Researcher: The target is a DUF2187 domain-containing protein from Metabacillus, possibly a single domain of it: MHKEQPHSVTTVDYKRIDDNKCFVEVKGYDAILGSEFKGVIKFLNGEPFGDIIHPLNSSLSPDCRVFVTTYLITKYNEGEYN

The starting antibody Fv, numbered sequentially along each chain, is: VH: EVKLHQSGAELVNPGASVKISCKAPGYSFTRGNMEWVKQRPGHGLEWIGEIRLRNGKTNYNEKFKDKATFTADTSSNTAYMQLSSLTSDDSAVYYCAKKGIFYWGQGTTVTVSS VL: DIELTQSPSSMYASLGERVTITCKASQDIDKDLNWFQQKPGKSPKTLIYHADYLHDGVPSRFSGSGSGQDYSLIISSLEFEDMGIYYCLQIHGSTYTFGGGTKLELK

Predicted complex (target, then binder):
């Protein structure tokens, strides 16, 4: 077994600015890098943006970046950041 | 991928009104806002405003609030923009757009005749 | 309203040249800025979104950069098909605004 703990991410807090914009703070664990992370994500018009999920510039492993992005979109579409 | 289809070109008289449609395909299409944009030759692009497709809430550019009226029919996935009291300044290509002006319709040319 | 000052308004450039088009906002817009290309008689096409995200299918010679008030669109090596008009758009405020456009013509 190459790793004992899976990727994880949780929402720490969020703030709705208006109908089109909210900010979400997350923290988690990158199982490939073996390190914790935290970050702030902006949702603008239903799309998430932030350094930790940037497709080219993220410091997360590629698998973890996709994991965090999927988590965020799922929570957003479920109405968890209203 | 969102493909937006707009109604055809309009030739109208001054003082009349015109109603432009924008159909968003996708049968269980998840709504966001529909954005509306004006383009006149030599005048660039201007944001007219937006309508939230889920509930009809509108946000107009102050410049256009007495000119444009947005509506939507969620059963047909179609948004509408009505332009009233037309003048030559309203002759333009009008676009609908989705996802914060990322996917564009093909445009509707409105010509206000003399 | 947030004003976008796009520069230059028009330019001529040679094939293979590096082209830089700038867009300056009247306030910090936190990368809420898109770039579009428009060919004559066509709808605008999205090139760059959120300042530096390249839209799928856009050639890698296009890139975006910037933060705060100052943003740039860069074409690393100009090609014939890059002729057209380029616009920036901010979606930060409650009223969205476009830059004035940059007409790019080949020499």
């Amino acid at each position: 077994m190459h790793k004992e703990q899976p990727h994880s991410v949780t929402t720490v807090d969020y703030k709705r600015i208006d109908d089109n914009k909210c900010f979400v703070e997350v923290k988690g664990y990158d199982a490939i890098l073996g390190s914790e992370f935290k970050g702030v994500i902006k949702f603008l018009n239903g799309e998430p943006f932030g350094d930790i999920i940037h497709p080219l510039n993220s410091s997360l492993s590629p698998d973890c970046r996709v994991f965090v992005t999927t988590y965020l979109i799922t929570k957003y579409n479920e109405g968890e950041y209203n | 991928e969102v493909k937006l289809h707009q109604s055809g070109a309009e030739l109208v008289n001054p003082g009349a009104s015109v109603k432009i449609s924008c159909k968003a395909p996708g049968y269980s299409f998840t709504r966001g806002n529909m954005e509306w944009v004006k383009q006149r030759p030599g005048h660039g692009l201007e944001w007219i405003g937006e309508i939230r497709l889920r509930n009809g809430k509108t946000n107009y550019n102050e410049k256009f609030k007495d000119k444009a009226t947005f509506t939507a029919d969620t059963s047909s996935n179609t948004a509408y923009m009505q332009l009233s009291s037309l003048t030559s300044d309203d002759s333009a290509v009008y676009y609908c757009a989705k996802k914060g002006i990322f996917y564009w319709g093909q445009g509707t040319t409105v010509t206000v005749s003399s | 309203d947030i004003e976008l000052t796009q520069s230059p308004s028009s330019m001529y450039a040679s094939l293979g040249e590096r082209v830089t088009i700038t867009c300056k906002a009247s306030q910090d817009i936190d990368k809420d800025l898109n770039w579009f290309q428009q060919k004559p008689g066509k709808s605008p096409k999205t090139l760059i979104y959120h300042a530096d995200y390249l839209h799928d299918g856009v050639p890698s010679r296009f890139s975006g950069s910037g933060s705060g008030q100052d943003y740039s669109l860069i074409i690393s090596s100009l090609e014939f098909e890059d002729m057209g008009i380029y616009y920036c758009l901010q979606i930060h405020g409650s009223t969205y605004t476009f830059g004035g456009g940059t007409k790019l013509e080949l020499k």

Modeller: All structures and effects here come from computational prediction, with no binding measurements behind them.

Researcher: What does heavy-chain R31→K/G100→N with light-chain Y53→W/T95→S do?

Modeller: Predicted affinity rises. In CDR-H3, G100 only grazes target N45, whereas asparagine packs against L44 and N45, hydrogen-bonding to the L44 backbone and to N45. In CDR-L2, tryptophan keeps tyrosine's contacts with target F49, H54 and P55 and adds I53. Heavy-chain K31 brushes target N77, light-chain position 95 stays out of contact, and heavy-chain N33 and E50 lose hydrogen bonds to target N20. No single mutation can take the credit, and all four enter the reference, the best design so far.

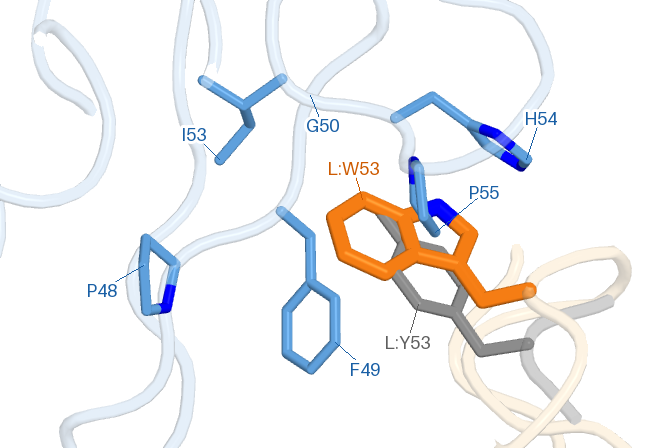
Light-chain Y53→W beside target F49, I53, H54 and P55, with the old side chain gray, the new one orange and target residues blue. In every panel, a dashed line is a polar contact in that particular model; only those that persist from model to model count as bonds in the text.

Researcher: What about heavy-chain R52→K, in CDR-H2?

Modeller: Predicted affinity is essentially unchanged, so the reference stays. Arginine packs against target D19 and hydrogen-bonds to its backbone and to N20. Lysine keeps only the N20 bond, and heavy-chain K99 loses its salt bridge to target E47. Either long, positive side chain seems acceptable here.

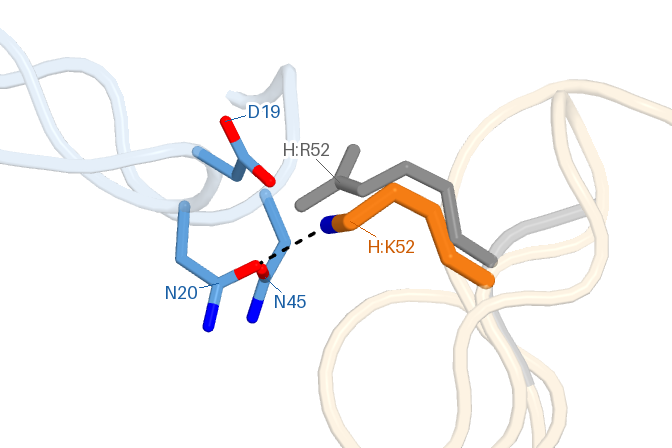
Heavy-chain R52→K with target D19, N20 and N45.

Researcher: And heavy-chain K31→R/R52→N/I101→L with light-chain Y96→Q?

Modeller: That set is expected to hurt and is dropped. Heavy-chain R31 gains a salt bridge to target E47, but K99 loses its own and packs against target N45. The shorter heavy-chain N52 gives up target D19 and N20, and light-chain Q96 lacks tyrosine's hydrogen bond to N45. Heavy-chain position 101 makes no contact either way. The lost reach plausibly outweighs the new bridge.

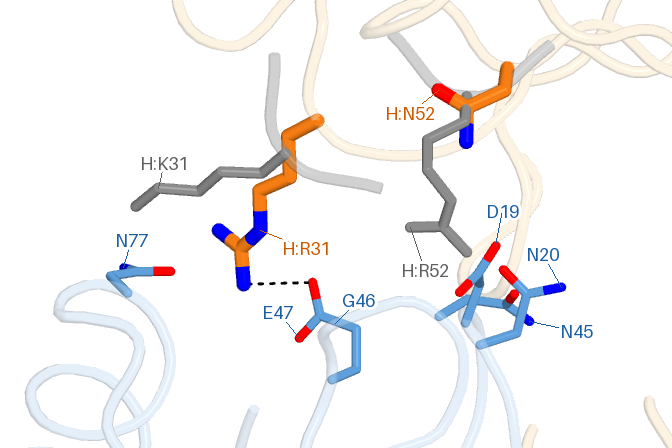
Heavy-chain K31→R/R52→N with target D19, N20, E47 and N77.

Researcher: What happens with the reversion light-chain W53→Y alone?

Modeller: Predicted affinity holds about level, and the reference keeps tryptophan. Tyrosine still covers target F49, H54 and P55, exchanging the I53 contact for a hydrogen bond to the G50 backbone. This suggests that tryptophan is not the main source of the first round's gain.

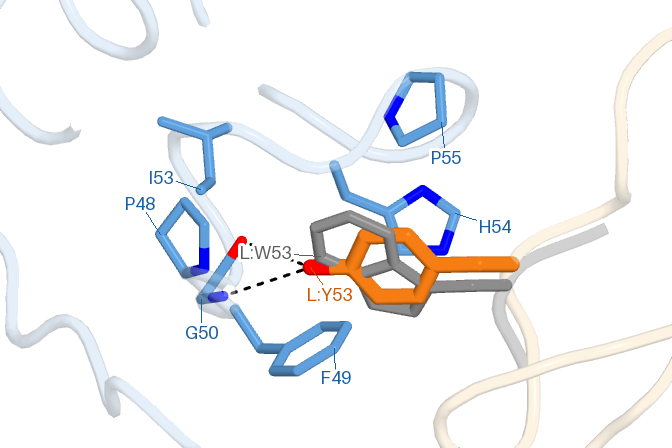
Light-chain W53→Y with target F49, G50, I53, H54 and P55.

Researcher: How does its neighbor fare, with light-chain D52→T?

Modeller: It is predicted to impair binding, so aspartate stays. Threonine preserves the backbone and side-chain hydrogen bonds with target H54, while light-chain H50 loses one to target K42. Removing the negative charge may matter, but the contacts offer no clear explanation.

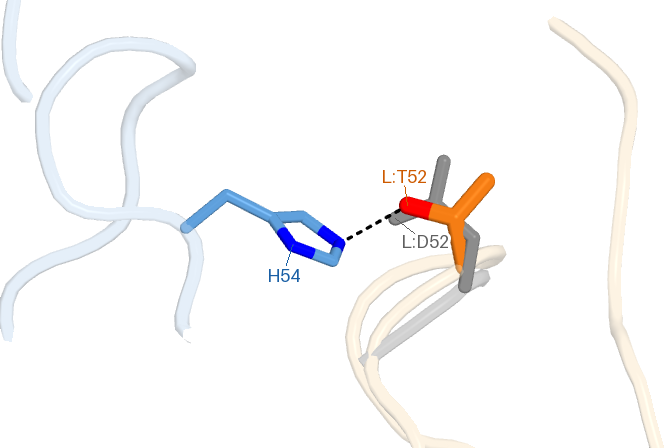
Light-chain D52→T with target H54.

Researcher: What does heavy-chain F102→R do in CDR-H3?

Modeller: It is predicted to boost binding and joins the reference. Phenylalanine has no steady contact with the target, whereas the long, positive arginine forms a salt bridge with target E47. Heavy-chain N100 also gains a hydrogen bond to E47, so better pairing of that carboxylate is the likely reason. The light-chain H50 bond to target K42 disappears here too, making its loss a weak explanation for the previous round.

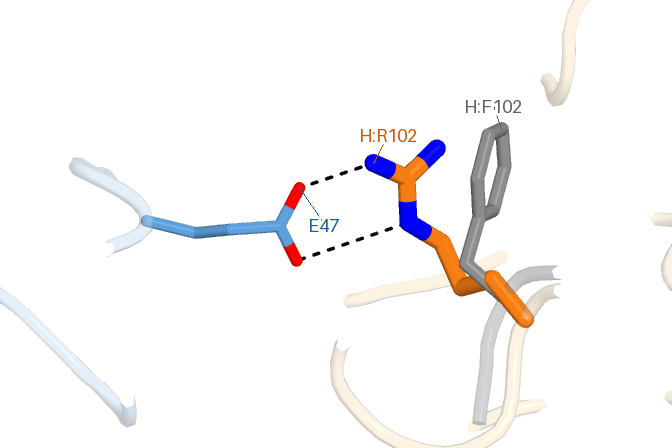
Heavy-chain F102→R with target E47.

Researcher: Suppose we combine heavy-chain N100→G/I101→F with light-chain W53→Y/Y96→R.

Modeller: Predicted affinity falls, and the reference stands. Glycine surrenders asparagine's hydrogen bonds to target L44, N45 and E47, and heavy-chain N33 loses its bond to N45. Heavy-chain F101 makes no contact, light-chain R96 only skims target N20, and Y53 again trades target I53 for G50. Light-chain D32 and H50 gain interactions with target K21 and K42, respectively. Losing the asparagine is the likeliest cost, though it is not isolated.

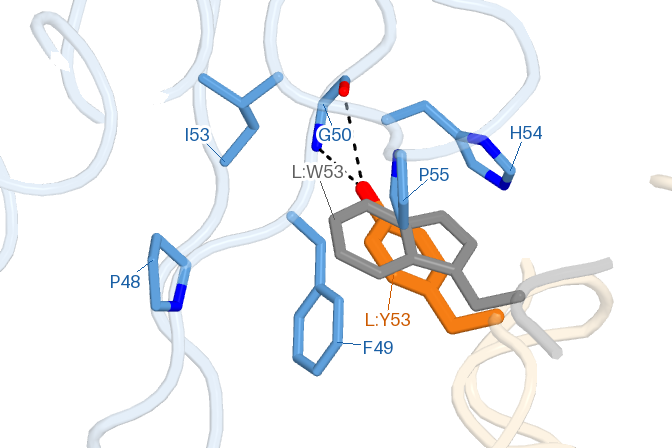
Light-chain W53→Y with target F49, G50, I53, H54 and P55.

Researcher: And light-chain W53→F by itself?

Modeller: This is predicted to diminish binding, so tryptophan remains. Phenylalanine rests on target F49, H54 and P55, but has neither tryptophan's reach to I53 nor tyrosine's bond to G50. Light-chain D52 also loses its backbone hydrogen bond to target H54. Despite new polar contacts elsewhere, with target N20, K21 and K42, a plain aromatic ring appears insufficient.

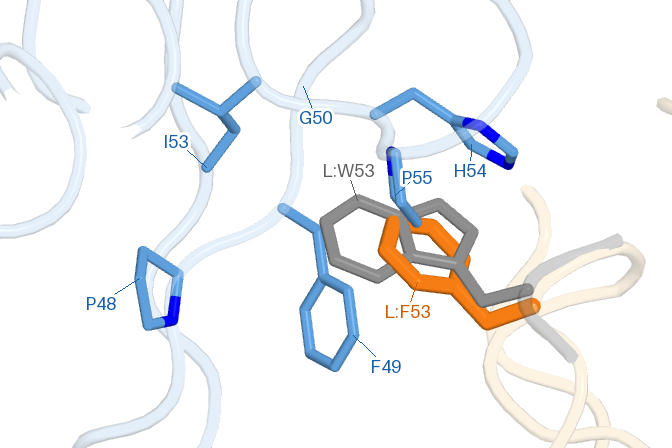
Light-chain W53→F with target F49, I53, H54 and P55.

Researcher: What comes of heavy-chain N100→I/R102→L with light-chain D30→E/K31→Y?

Modeller: Predicted affinity falls sharply, and none is kept. Heavy-chain I100 packs against target N45 and F49 but cannot supply asparagine's side-chain hydrogen bonds, and L102 forfeits the E47 salt bridge. In CDR-L1, E30 moves its salt bridge from target K42 to K21, while position 31 stays out of contact. Light-chain I91 also comes off target L44. Putting hydrocarbons in place of E47's polar partners probably accounts for much of the drop.

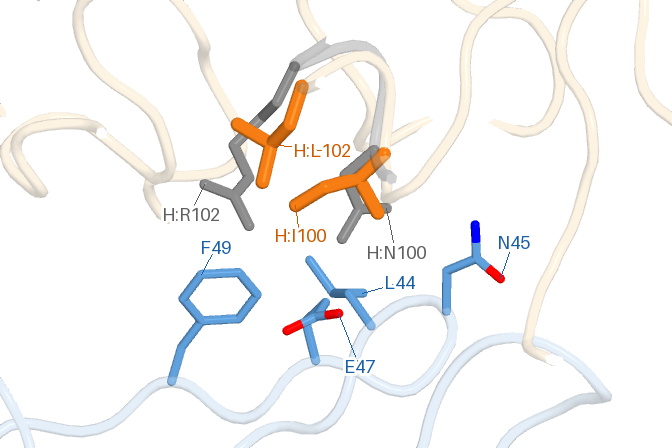
Heavy-chain N100→I/R102→L with target L44, N45, E47 and F49.

Researcher: How about heavy-chain N100→D with light-chain Y49→F/D52→S/W53→Y?

Modeller: The combination is expected to hurt, leaving the reference as it is. Heavy-chain D100 holds only target N45. Unlike asparagine, its side chain cannot donate a hydrogen bond, and it may repel target E47. Heavy-chain R52 also lets go of target D19, and N33 of N45. The light-chain replacements largely preserve their contacts with target F49, H54 and P55, so I suspect D100, although the earlier loss of light-chain D52 was also unfavorable with its bonds intact.

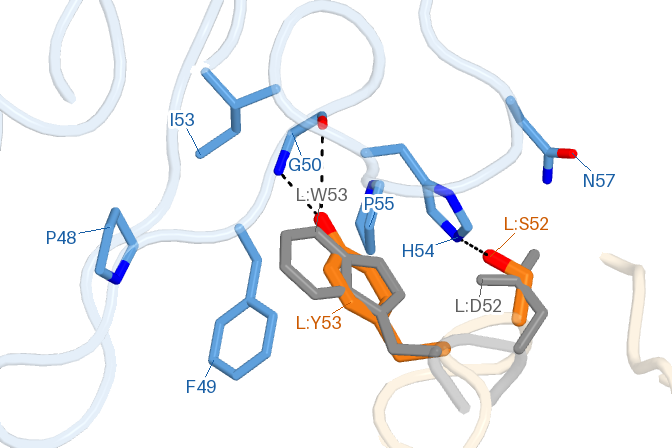
Light-chain D52→S/W53→Y with target F49, G50, I53, H54 and P55.

Researcher: What is the effect of heavy-chain R52→D/K99→F with light-chain Y96→Q?

Modeller: They are predicted to impair binding severely and are discarded. Heavy-chain D52 loses arginine's hold on target D19 and N20, and brings a negative charge toward the acidic D19. Heavy-chain F99 packs against target E47 as lysine does, but without a complementary charge. Light-chain Q96 loses tyrosine's faint contacts, and heavy-chain N33 its bond to target N45. Removing positive charges that face acidic residues is a plausible cause.

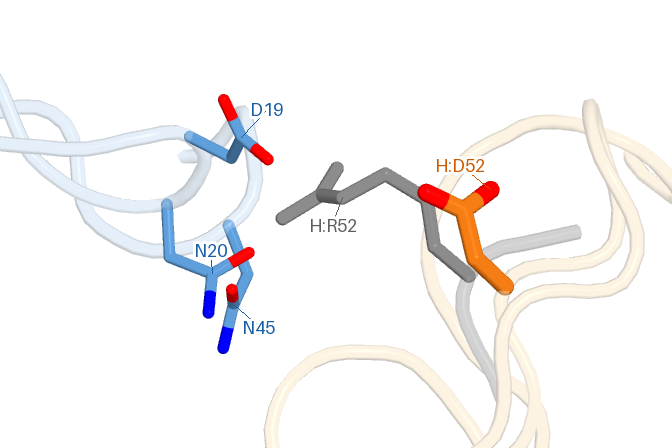
Heavy-chain R52→D with target D19, N20 and N45.

Researcher: And light-chain D32→N, in CDR-L1?

Modeller: Predicted affinity falls, so D32 is retained. Aspartate forms a salt bridge with target K42 and packs against L44, while asparagine makes just a hydrogen bond to K42. Light-chain H50 gains contact with K42, apparently without compensating. Since the two side chains are nearly the same size, charge probably makes the difference.

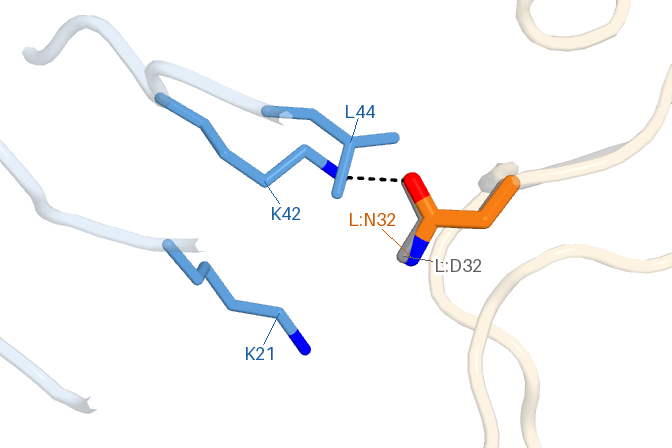
Light-chain D32→N with target K21, K42 and L44.

Researcher: Take heavy-chain N33→T/E50→R with light-chain Y49→R/D52→E.

Modeller: Together they are predicted to diminish binding and are not adopted. Heavy-chain T33 keeps the hydrogen bond to target N45 and adds packing, while position 50 hardly reaches target N20 either way. Light-chain R49, in the framework, still lies against target F49 and gains a salt bridge to E47. Light-chain E52 bonds to target H54 but loses the backbone hydrogen bond. These contacts do not readily explain the decline.

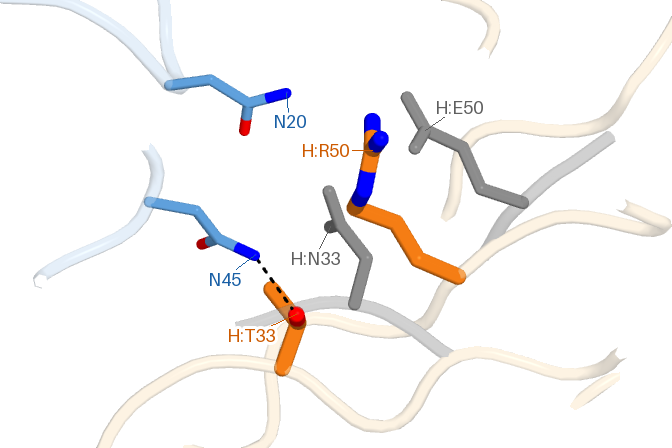
Heavy-chain N33→T/E50→R with target N20 and N45.

Researcher: What about heavy-chain K57→R/N100→V with light-chain Y49→M?

Modeller: These are expected to hurt, and the reference is unchanged. Heavy-chain R57 maintains lysine's salt bridge to target D19. V100, however, merely packs against target E47, losing asparagine's hydrogen bonds, and light-chain M49 scarcely meets target F49, where tyrosine packs against it. Either loss could be responsible.

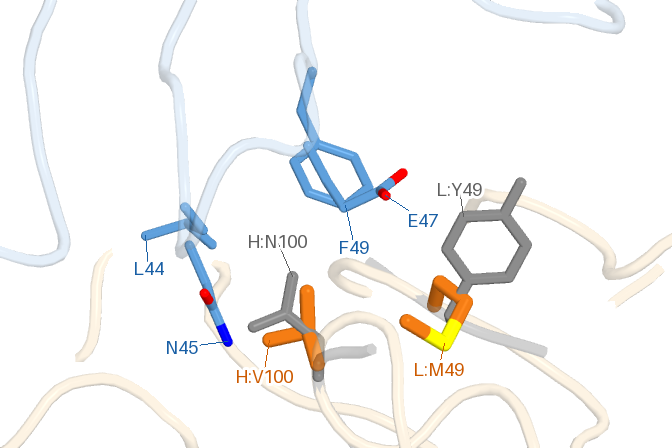
Heavy-chain N100→V and light-chain Y49→M with target L44, N45, E47 and F49.

Researcher: And heavy-chain I101→T with light-chain L54→M/G93→S?

Modeller: They are predicted to improve binding, and all enter the reference. None of these positions, in CDR-H3, CDR-L2 and CDR-L3, steadily touches the target before or after. Elsewhere, light-chain D32 regains a salt bridge to target K21, and H50 packs against and hydrogen-bonds to K42. The loops may settle differently, but similar contacts appear in unfavorable rounds, so the cause is uncertain.

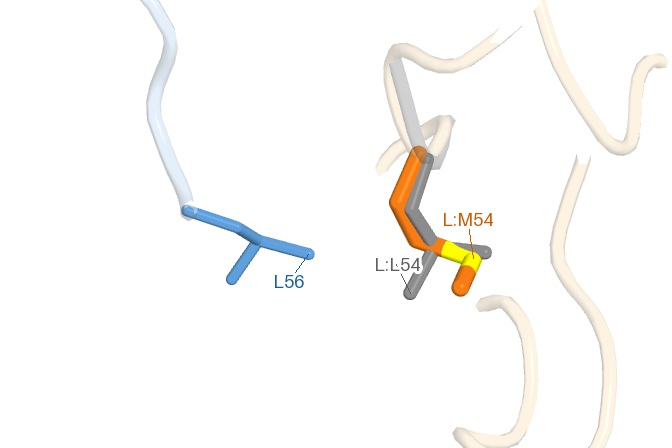
Light-chain L54→M with target L56.

Researcher: Which design is best overall?

Modeller: The one carrying heavy-chain R31→K/G100→N/I101→T/F102→R and light-chain Y53→W/L54→M/G93→S/T95→S. Its predicted affinity is far above that of the start, and its modelled interface is confident. The sequence is: VH: EVKLHQSGAELVNPGASVKISCKAPGYSFTKGNMEWVKQRPGHGLEWIGEIRLRNGKTNYNEKFKDKATFTADTSSNTAYMQLSSLTSDDSAVYYCAKKNTRYWGQGTTVTVSS VL: DIELTQSPSSMYASLGERVTITCKASQDIDKDLNWFQQKPGKSPKTLIYHADWMHDGVPSRFSGSGSGQDYSLIISSLEFEDMGIYYCLQIHSSSYTFGGGTKLELK

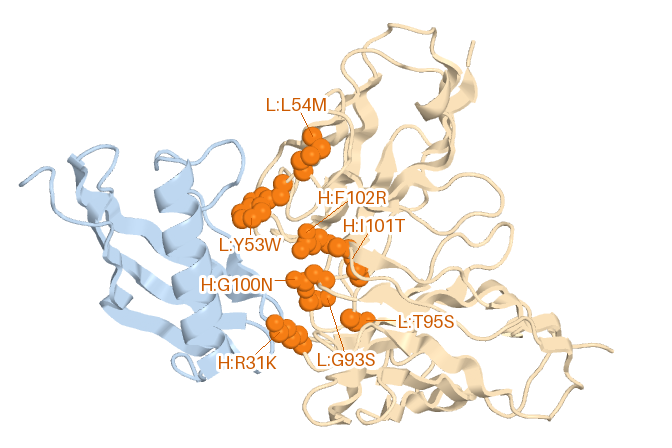
The whole final complex, with the target pale blue, the binder pale orange and side chains that differ from the start as orange spheres.

Researcher: What does this target want from a binder?

Modeller: The predictions favor polar partners around target L44, N45 and E47. Heavy-chain R102 supplies a positive charge for E47, with K99 alongside, and N100 supplies an amide that bonds to all three. Heavy-chain N33 and light-chain Y96 also bond to N45. Target D19 and N20 suit long, positive side chains: arginine or lysine at heavy-chain 52, supported by K57.

On the light-chain side, the predictions favor acidic D30 and D32 facing target K42 and K21, with H50 beside K42 and I91 against target L44. The patch of target F49, H54 and P55 suits light-chain Y49 and D52, plus tryptophan or tyrosine at 53.

They argue against light-chain D32→N, D52→T and W53→F, each unfavorable alone. With less certainty, because the evidence comes from combinations, they also discourage replacing heavy-chain N100, putting short or acidic residues at heavy-chain 52, and placing hydrophobic ones where target E47 needs a polar partner.